Scientist: The target is an HTH cro/C1-type domain-containing protein from Acetobacteraceae.

Target sequence: MKERFARLGPTRAIDRVASGLPAVFALRTTLDPTPLKTIDATEALARRGLSMLRAKRLTEDLLEGHRVFAELPAVEDERAFISDMAACGIAAVLIRRDVPVDVRALRERLNLTREQFAICYGLEVETLRNWETGKREPDTTARSYLRAIASAPEAVELAYAMPAD

Starting binder: MSRSEIINEVMRRIEEALKGRELWPEMVKDDEAEDAIMPIIFGLYDEYVGEGLSDEELIARVTREALVRIRRLLADFVRAKRAQ

Predicted starting complex, target first:
């Protein structure tokens, strides 16, 4: 199929990134009254590894006002992608991929013992020890929580500490 | 008109011209075919956008030349499907 299409005269191929990491973004239109630049957005999505058809469908969903989640095979620079989307009238928020969390490094950055970390965030000390020594890996839910702690440790601590009464 | 508005109108006119052709609905749902169609339109837009054409002249020129190329693509697509 691709070889038969190559004889079509002047074209401008999508400049797909040569290397990048998979990433998932939540996309929404901004509240800006400026028209959505759908073709530019489609191209920016395709540059990160989506087919043109999939990218067009996502931008059409955005025009309908839907919340869209884009799984991009190859993101070279998260800030560059967010900036490209913003230029098209689209707010993009990174949904973190499952990057391993170094639990010991996180805890030590916060200046907490295992016992203190457990108290602050509602975890069991034995579980933390197993994660830190590599005896067990955090599951997806635990990894998500650890990433929330890493991102906003004071906010998460306060949310967990909020009294029931 | 913005680039997006011009290209969206080009795409609308191409759809109107081809909507009754054999296997056109299948072609527009094919990832490889769409990956070929859009670069054609982008390349033609880039070729003509700086030539001082009015928006309508630009849309008409890109549409006409894209249709020549996309009709060839469609003929190749139909031939490939029949060989299966």
């Amino acid at each position: 199929m691709k070889e038969r299409f190559a004889r079509l005269g002047p074209t401008r191929a999508i400049d797909r990134v040569a290397s990048g990491l998979p990433a998932v973004f939540a996309l929404r239109t901004t509240l800006d009254p400026t028209p959505l630049k759908t073709i530019d957005a489609t191209e920016a999505l395709a540059r990160r590894g989506l087919s043109m058809l999939r990218a067009k469908r996502l931008t059409e969903d955005l025009l309908e006002g839907h919340r869209v989640f884009a799984e991009l095979p190859a993101v070279e620079d998260e800030r560059a992608f967010i900036s490209d989307m913003a230029a098209c009238g689209i707010a993009a928020v990174l949904i973190r991929r499952d990057v391993p969390v170094d639990v010991r490094a996180l805890r030590e950055r916060l200046n907490l013992t295992r016992e203190q970390f457990a108290i602050c965030y509602g975890l069991e000390v034995e579980t933390l020890r197993n994660w830190e020594t590599g005896k067990r890996e955090p599951d997806t839910t635990a990894r998500s929580y650890l990433r929330a702690i890493a991102s906003a440790p004071e906010a998460v601590e306060l949310a967990y500490a909020m009294p029931a009464d | 008109m913005s680039r997006s508005e011009i290209i969206n109108e080009v795409m609308r006119r191409i759809e109107e011209a081809l909507k009754g052709r054999e296997l056109w609905p299948e072609m527009v749902k094919d990832d490889e075919a769409e990956d070929a169609i859009m670069p054609i339109i982008f390349g033609l837009y880039d070729e003509y956008v700086g030539e001082g054409l009015s928006d309508e002249e630009l849309i008409a020129r890109v549409t006409r030349e894209a249709l020549v190329r996309i009709r060839r693509l469609l003929a190749d697509f139909v031939r490939a499907k029949r060989a299966q």

Every structure and outcome here is a computer prediction, with no measurement to confirm it.

Judge the binder's P39Y mutant: does predicted binding to the target drop?

Colleague: Yes, it drops steeply. Binder Pro39, in helix 3, rests against target Ala13 and shares a backbone hydrogen bond with target Arg12. The tyrosine mutant has no reliable placement on the target, so its contacts can't tell us why. We keep the starting design.

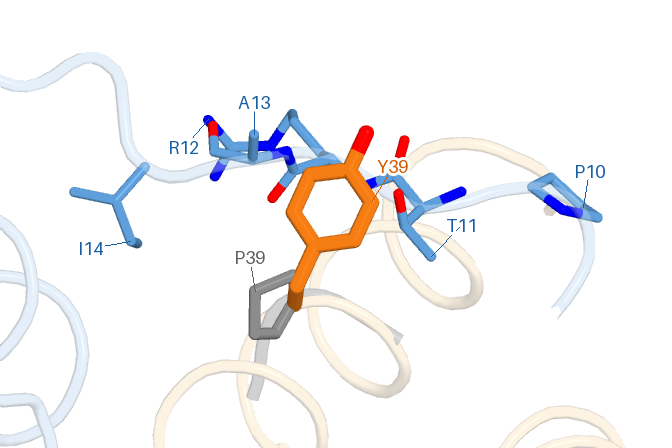
P39Y is overlaid on the earlier pose near target Arg12 and Ala13, with the old side chain gray, the new one orange and target residues blue. Throughout, dashed lines are the polar contacts of just the one model drawn; some don't hold up in repeat predictions, and the text doesn't count them.

Scientist: Would D31E tighten or loosen the modelled grip?

Colleague: Tighten it. Binder Asp31, in helix 3, touches target Ser51 and hydrogen-bonds to it. Glutamate does both and also reaches target Leu53, probably thanks to its extra methylene group. This becomes the best design so far.

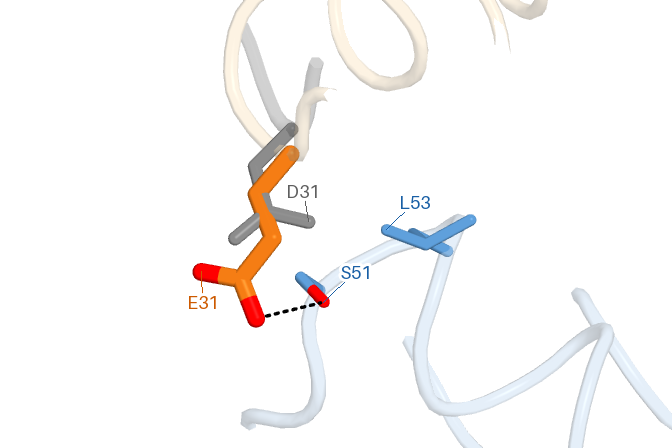
D31E is shown with target Ser51 and Leu53.

Scientist: Rate M11Q as positive, negative or null for predicted affinity.

Colleague: Null, most likely. Binder Met11, in helix 1, lies against target Ile39, whereas glutamine hydrogen-bonds to target Lys56. Binder Arg72 also picks up target Leu8. The gains may simply offset the lost hydrophobic contact, and the mutation isn't kept.

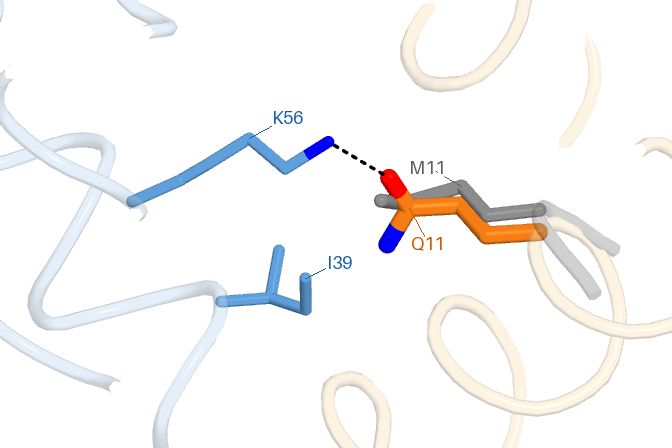
M11Q is shown with target Ile39 and Lys56.

Scientist: True or false: with I7R, P39V, E47Q and R69F together, predicted binding falls short of the best design so far.

Colleague: True, by a wide margin. Beforehand, binder Ile7 contacts target Ile39, binder Pro39 bonds to target Arg12, binder Arg69 grazes target Pro10, and binder Glu47 has no consistent partner. The mutant can't be placed with confidence and is dropped. A charge at position 7 might suit its hydrophobic neighbour poorly, but no single mutation can be blamed.

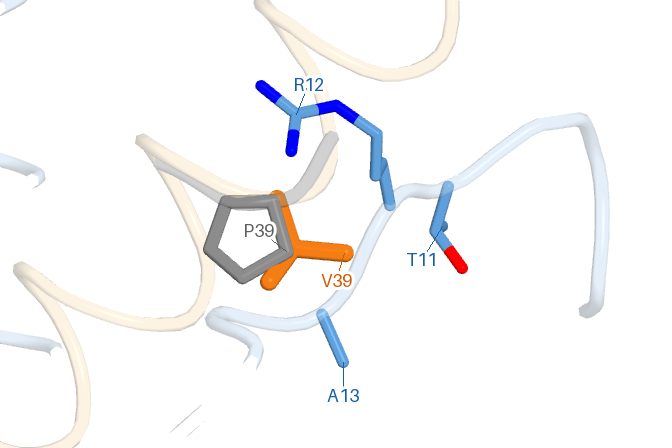
P39V is overlaid on the earlier pose near target Thr11, Arg12 and Ala13.

Scientist: Judge E31M: does computed binding drop?

Colleague: Yes, sharply. Binder Glu31 hydrogen-bonds to target Ser51 and leans on target Leu53, while the methionine mutant yields no trustworthy complex. Methionine has the reach but no carboxylate, which suggests that the polar tip matters. Glu31 stays.

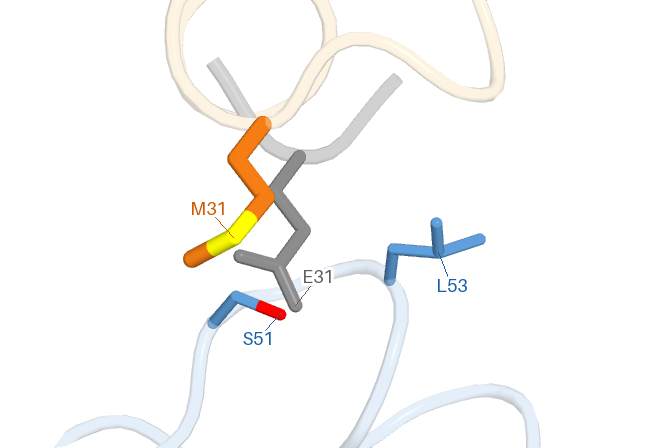
E31M is shown with target Ser51 and Leu53.

Scientist: Would E34Y tighten or loosen the predicted grip?

Colleague: Tighten it. Binder Glu34, in helix 3, touches target Leu53 and forms a salt bridge with target Lys56. Tyrosine gives up the bridge but lies against target Met52, Leu53 and Lys56, so a broad ring seems to suit this largely nonpolar patch. Elsewhere, binder Arg69 gains contact with target Leu8, and binder Met11 eases off target Ile39. E34Y joins D31E in the best design so far.

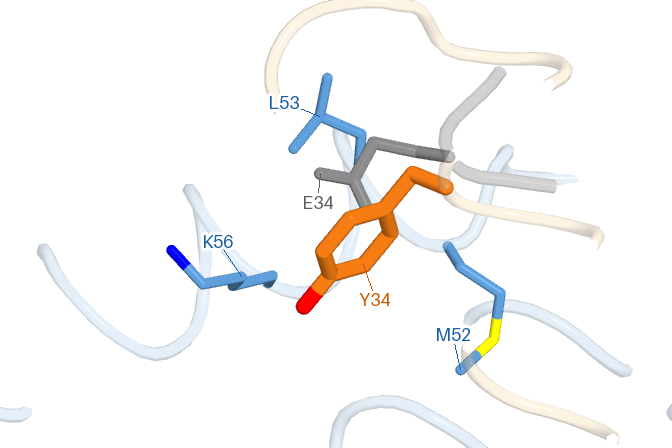
E34Y is shown with target Met52, Leu53 and Lys56.

Scientist: Is A33L positive, negative or null for expected affinity?

Colleague: Negative, most likely. At this point neither alanine nor leucine at this helix 3 position holds a steady target contact. The backbone of binder Val28 gains a hydrogen bond to target Arg57, so the contacts don't explain the decline. Ala33 stays.

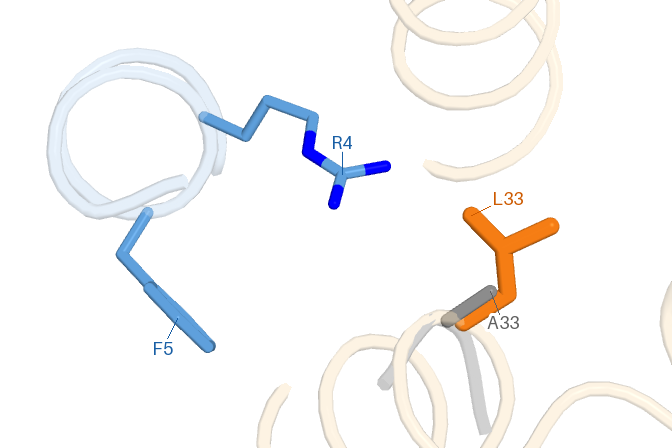
A33L is shown with target Arg4 and Phe5.

Scientist: True or false: combining E32K, F42L, D46S and A80G weakens predicted binding relative to the best design so far.

Colleague: True, and greatly. Binder Phe42, in helix 3, spans target Arg12, Ile14, Ile39 and Met52, while leucine meets only target Glu43. Binder Asp46 forms a salt bridge with target Arg12, which serine merely brushes. Binder positions 32 and 80 have no stable partners before or after. Binder Asp35 gains target Ser51, and binder Ser4 loses its bond to the backbone of target Asp40. Losing the ring and the bridge is a plausible cause, though neither is tested alone. None is kept.

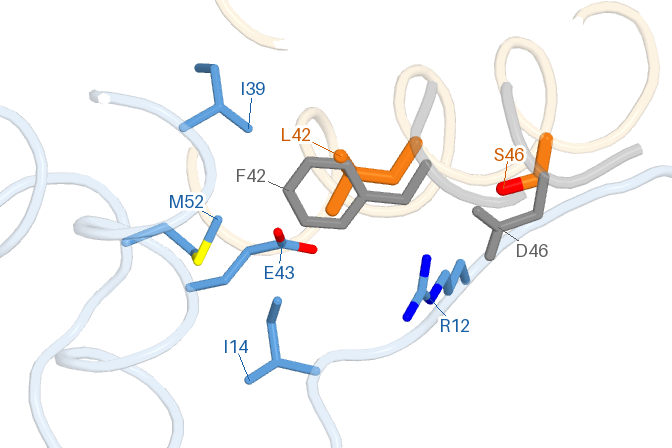
F42L and D46S are shown with target Arg12, Ile14, Ile39, Glu43 and Met52.

Scientist: Judge S4N: does modelled binding drop?

Colleague: No, it holds about steady. Binder Ser4, in helix 1, sits against target Lys37 and Ile39 and hydrogen-bonds to the target backbone at Thr38, Ile39 and Asp40. Asparagine, also small and polar, preserves all but the Asp40 bond. Binder Asp35 adds contact with target Ser51 and a bond to the backbone of target Leu53, perhaps compensating. Ser4 stays.

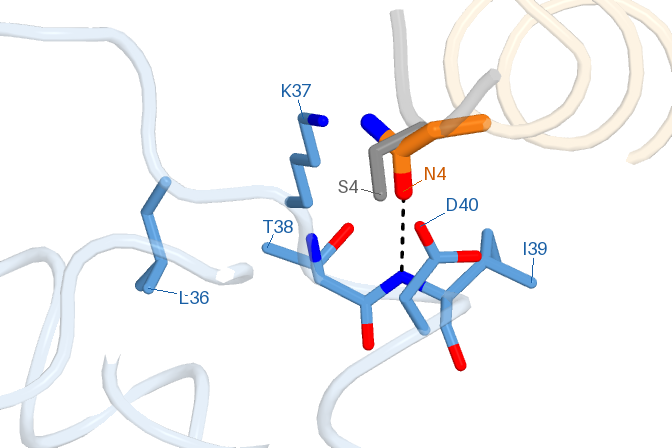
S4N is shown with target Lys37, Thr38, Ile39 and Asp40.

Scientist: Would R3Q, M11L, P39Y and A60E together tighten or loosen the computed grip?

Colleague: Tighten it, and all four carry forward. In helix 1, binder Gln3 replaces arginine's salt bridges to target Asp40 and Glu43 with hydrogen bonds. Binder Leu11 grazes target Ile39 as methionine does, and position 60 in helix 4 still has no steady partner. Binder Tyr39 keeps proline's contacts and adds packing against target Arg12 and Met52.

Elsewhere, binder Ser4, Glu32 and Ala36 gain contacts with target Asp40, Met1 and Phe5, respectively. Binder Asp35 loses its salt bridge to target Arg16 and its bond to the backbone of target Met52, and binder Phe42 loses target Ile14. Since P39Y alone does so badly in the starting design, its effect apparently depends on the surrounding sequence. No one mutation can take the credit.

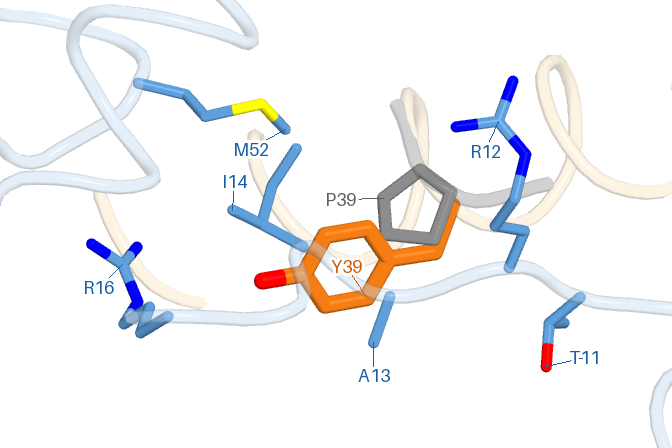
P39Y is shown with target Arg12, Ala13, Ile14, Arg16 and Met52.

Scientist: Rate D35V for predicted affinity: positive, negative or null?

Colleague: Strongly negative, most likely. Binder Asp35, in helix 3, now only skims target Met52, yet the valine mutant finds no dependable binding position. That faint contact doesn't explain the loss, although valine's branched side chain may sit poorly in a helix. Asp35 stays.

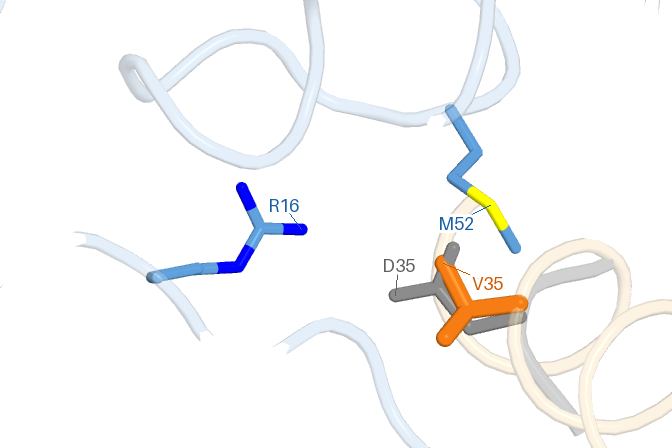
D35V is overlaid on the earlier pose near target Arg16 and Met52.

Scientist: True or false: with Q3M, D35S, I40V and E47D, the binder is expected to bind less well than the best design so far.

Colleague: True, far less well. Binder Gln3 hydrogen-bonds to target Asp40 and Glu43, while binder Asp35, Ile40 and Glu47 make only glancing contacts. The mutant's placement is too uncertain to read. Methionine can't donate those hydrogen bonds, and Asp35 is again replaced, but the effects can't be separated. All four are dropped.

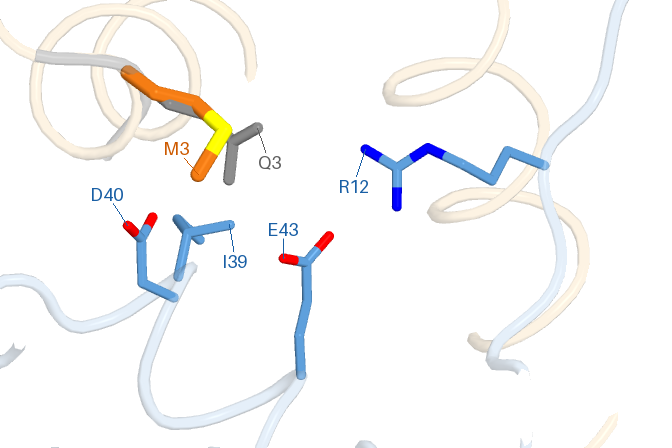
Q3M is overlaid on the earlier pose near target Asp40 and Glu43.

Scientist: Judge E31L: does predicted binding drop?

Colleague: Yes, a long way. Leucine can't reproduce binder Glu31's hydrogen bond to target Ser51, and no convincing complex emerges. As with methionine, a hydrophobic side chain seems insufficient, even beside target Leu53. We keep Glu31.

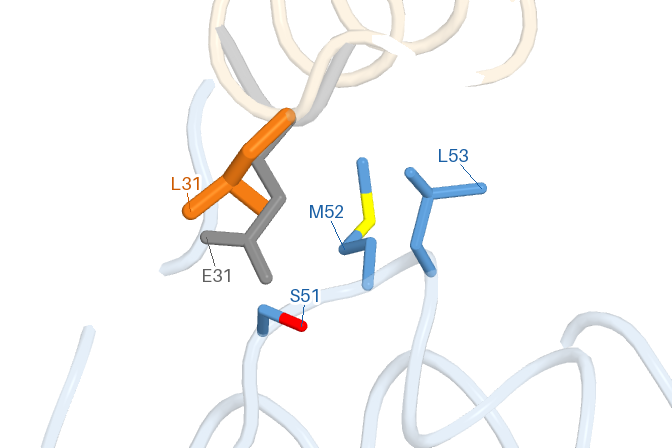
E31L is overlaid on the earlier pose near target Ser51, Met52 and Leu53.

Scientist: Would I40L tighten or loosen the modelled grip?

Colleague: Loosen it. Binder Ile40, in helix 3, lightly touches target Leu8, Pro10 and Thr11, whereas leucine settles against Leu8 alone. That firmer contact offers no clear reason for the decline. Ile40 stays.

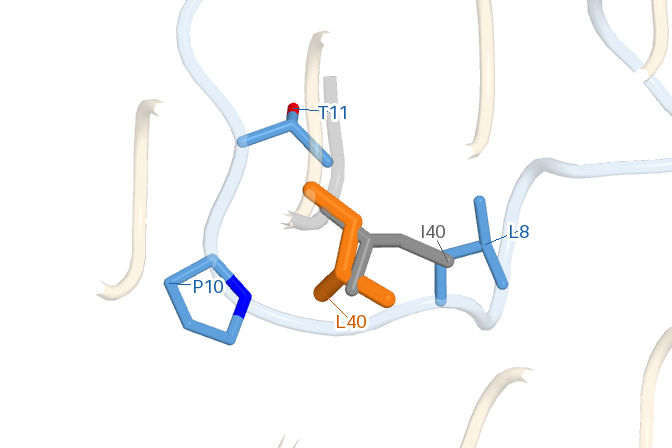
I40L is shown with target Leu8, Pro10 and Thr11.

Scientist: Rate G43N as positive, negative or null for computed affinity.

Colleague: Very negative, most likely. Binder Gly43, in helix 3, just brushes target Pro10, Thr11 and Arg12. Asparagine presses against the latter two and hydrogen-bonds to Arg12's backbone. Binder Ala33, Asp35 and Phe42 gain contacts with target Phe5, Met52 and Ile14, respectively. However, binder Tyr39 and Phe42 both lose their hold on target Arg12, including Tyr39's backbone bond. The added side chain probably crowds this target loop, and it isn't kept.

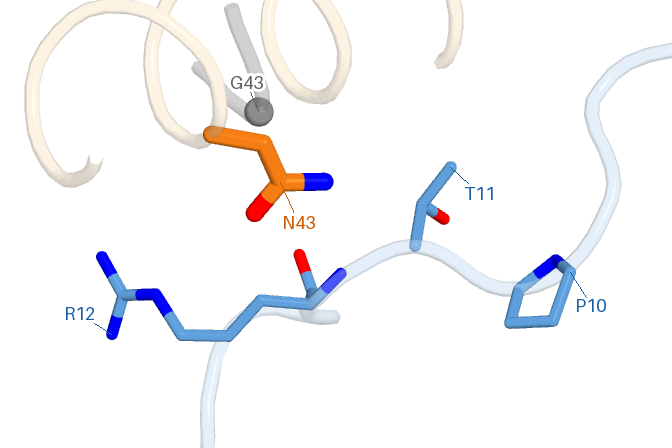
G43N is shown with target Pro10, Thr11 and Arg12.

Scientist: Which design is best overall?

Colleague: The one carrying R3Q, M11L, D31E, E34Y, P39Y and A60E. Its predicted binding is far better than the starting design's, and its interface is modelled with confidence.

Final sequence: MSQSEIINEVLRRIEEALKGRELWPEMVKDEEAYDAIMYIIFGLYDEYVGEGLSDEELIERVTREALVRIRRLLADFVRAKRAQ

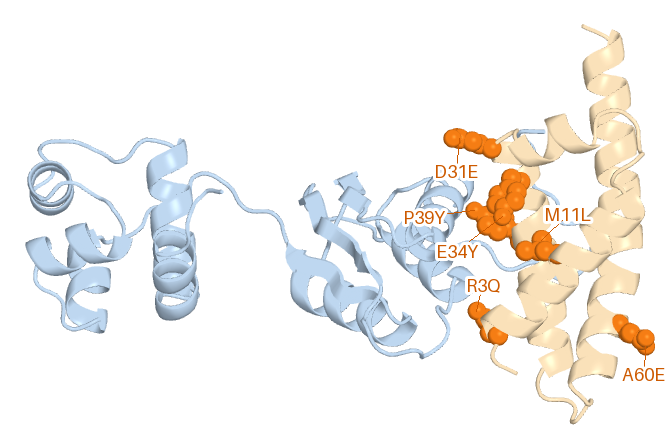
The whole final complex shows the target in pale blue and the binder in pale orange, with side chains that differ from the start as orange spheres.

Scientist: So what does this target want from a binder?

Colleague: The predictions favor an interface built mainly on binder helices 1 and 3. In helix 1, hydrogen-bonding side chains at positions 3, 4 and 8 meet target Thr38, Asp40 and Glu43, while hydrophobic binder Ile7 covers target Ile39. In helix 3, the clearest gains are glutamate at 31, reaching target Ser51 and Leu53, and tyrosine at 34, covering target Met52, Leu53 and Lys56. Binder Tyr39, Phe42 and Asp46 surround target Arg12 with two rings and a negative charge, though their support comes from combined mutations and Tyr39 depends on context. From helix 4, binder Arg69 and Leu73 add contacts with target Leu8 and Phe5.

The predictions argue against hydrophobic replacements for binder Glu31, valine at 35, leucine at 33 or 40, and asparagine in place of Gly43. An added contact seems to be of little use if it displaces those already holding the target's Arg12 loop.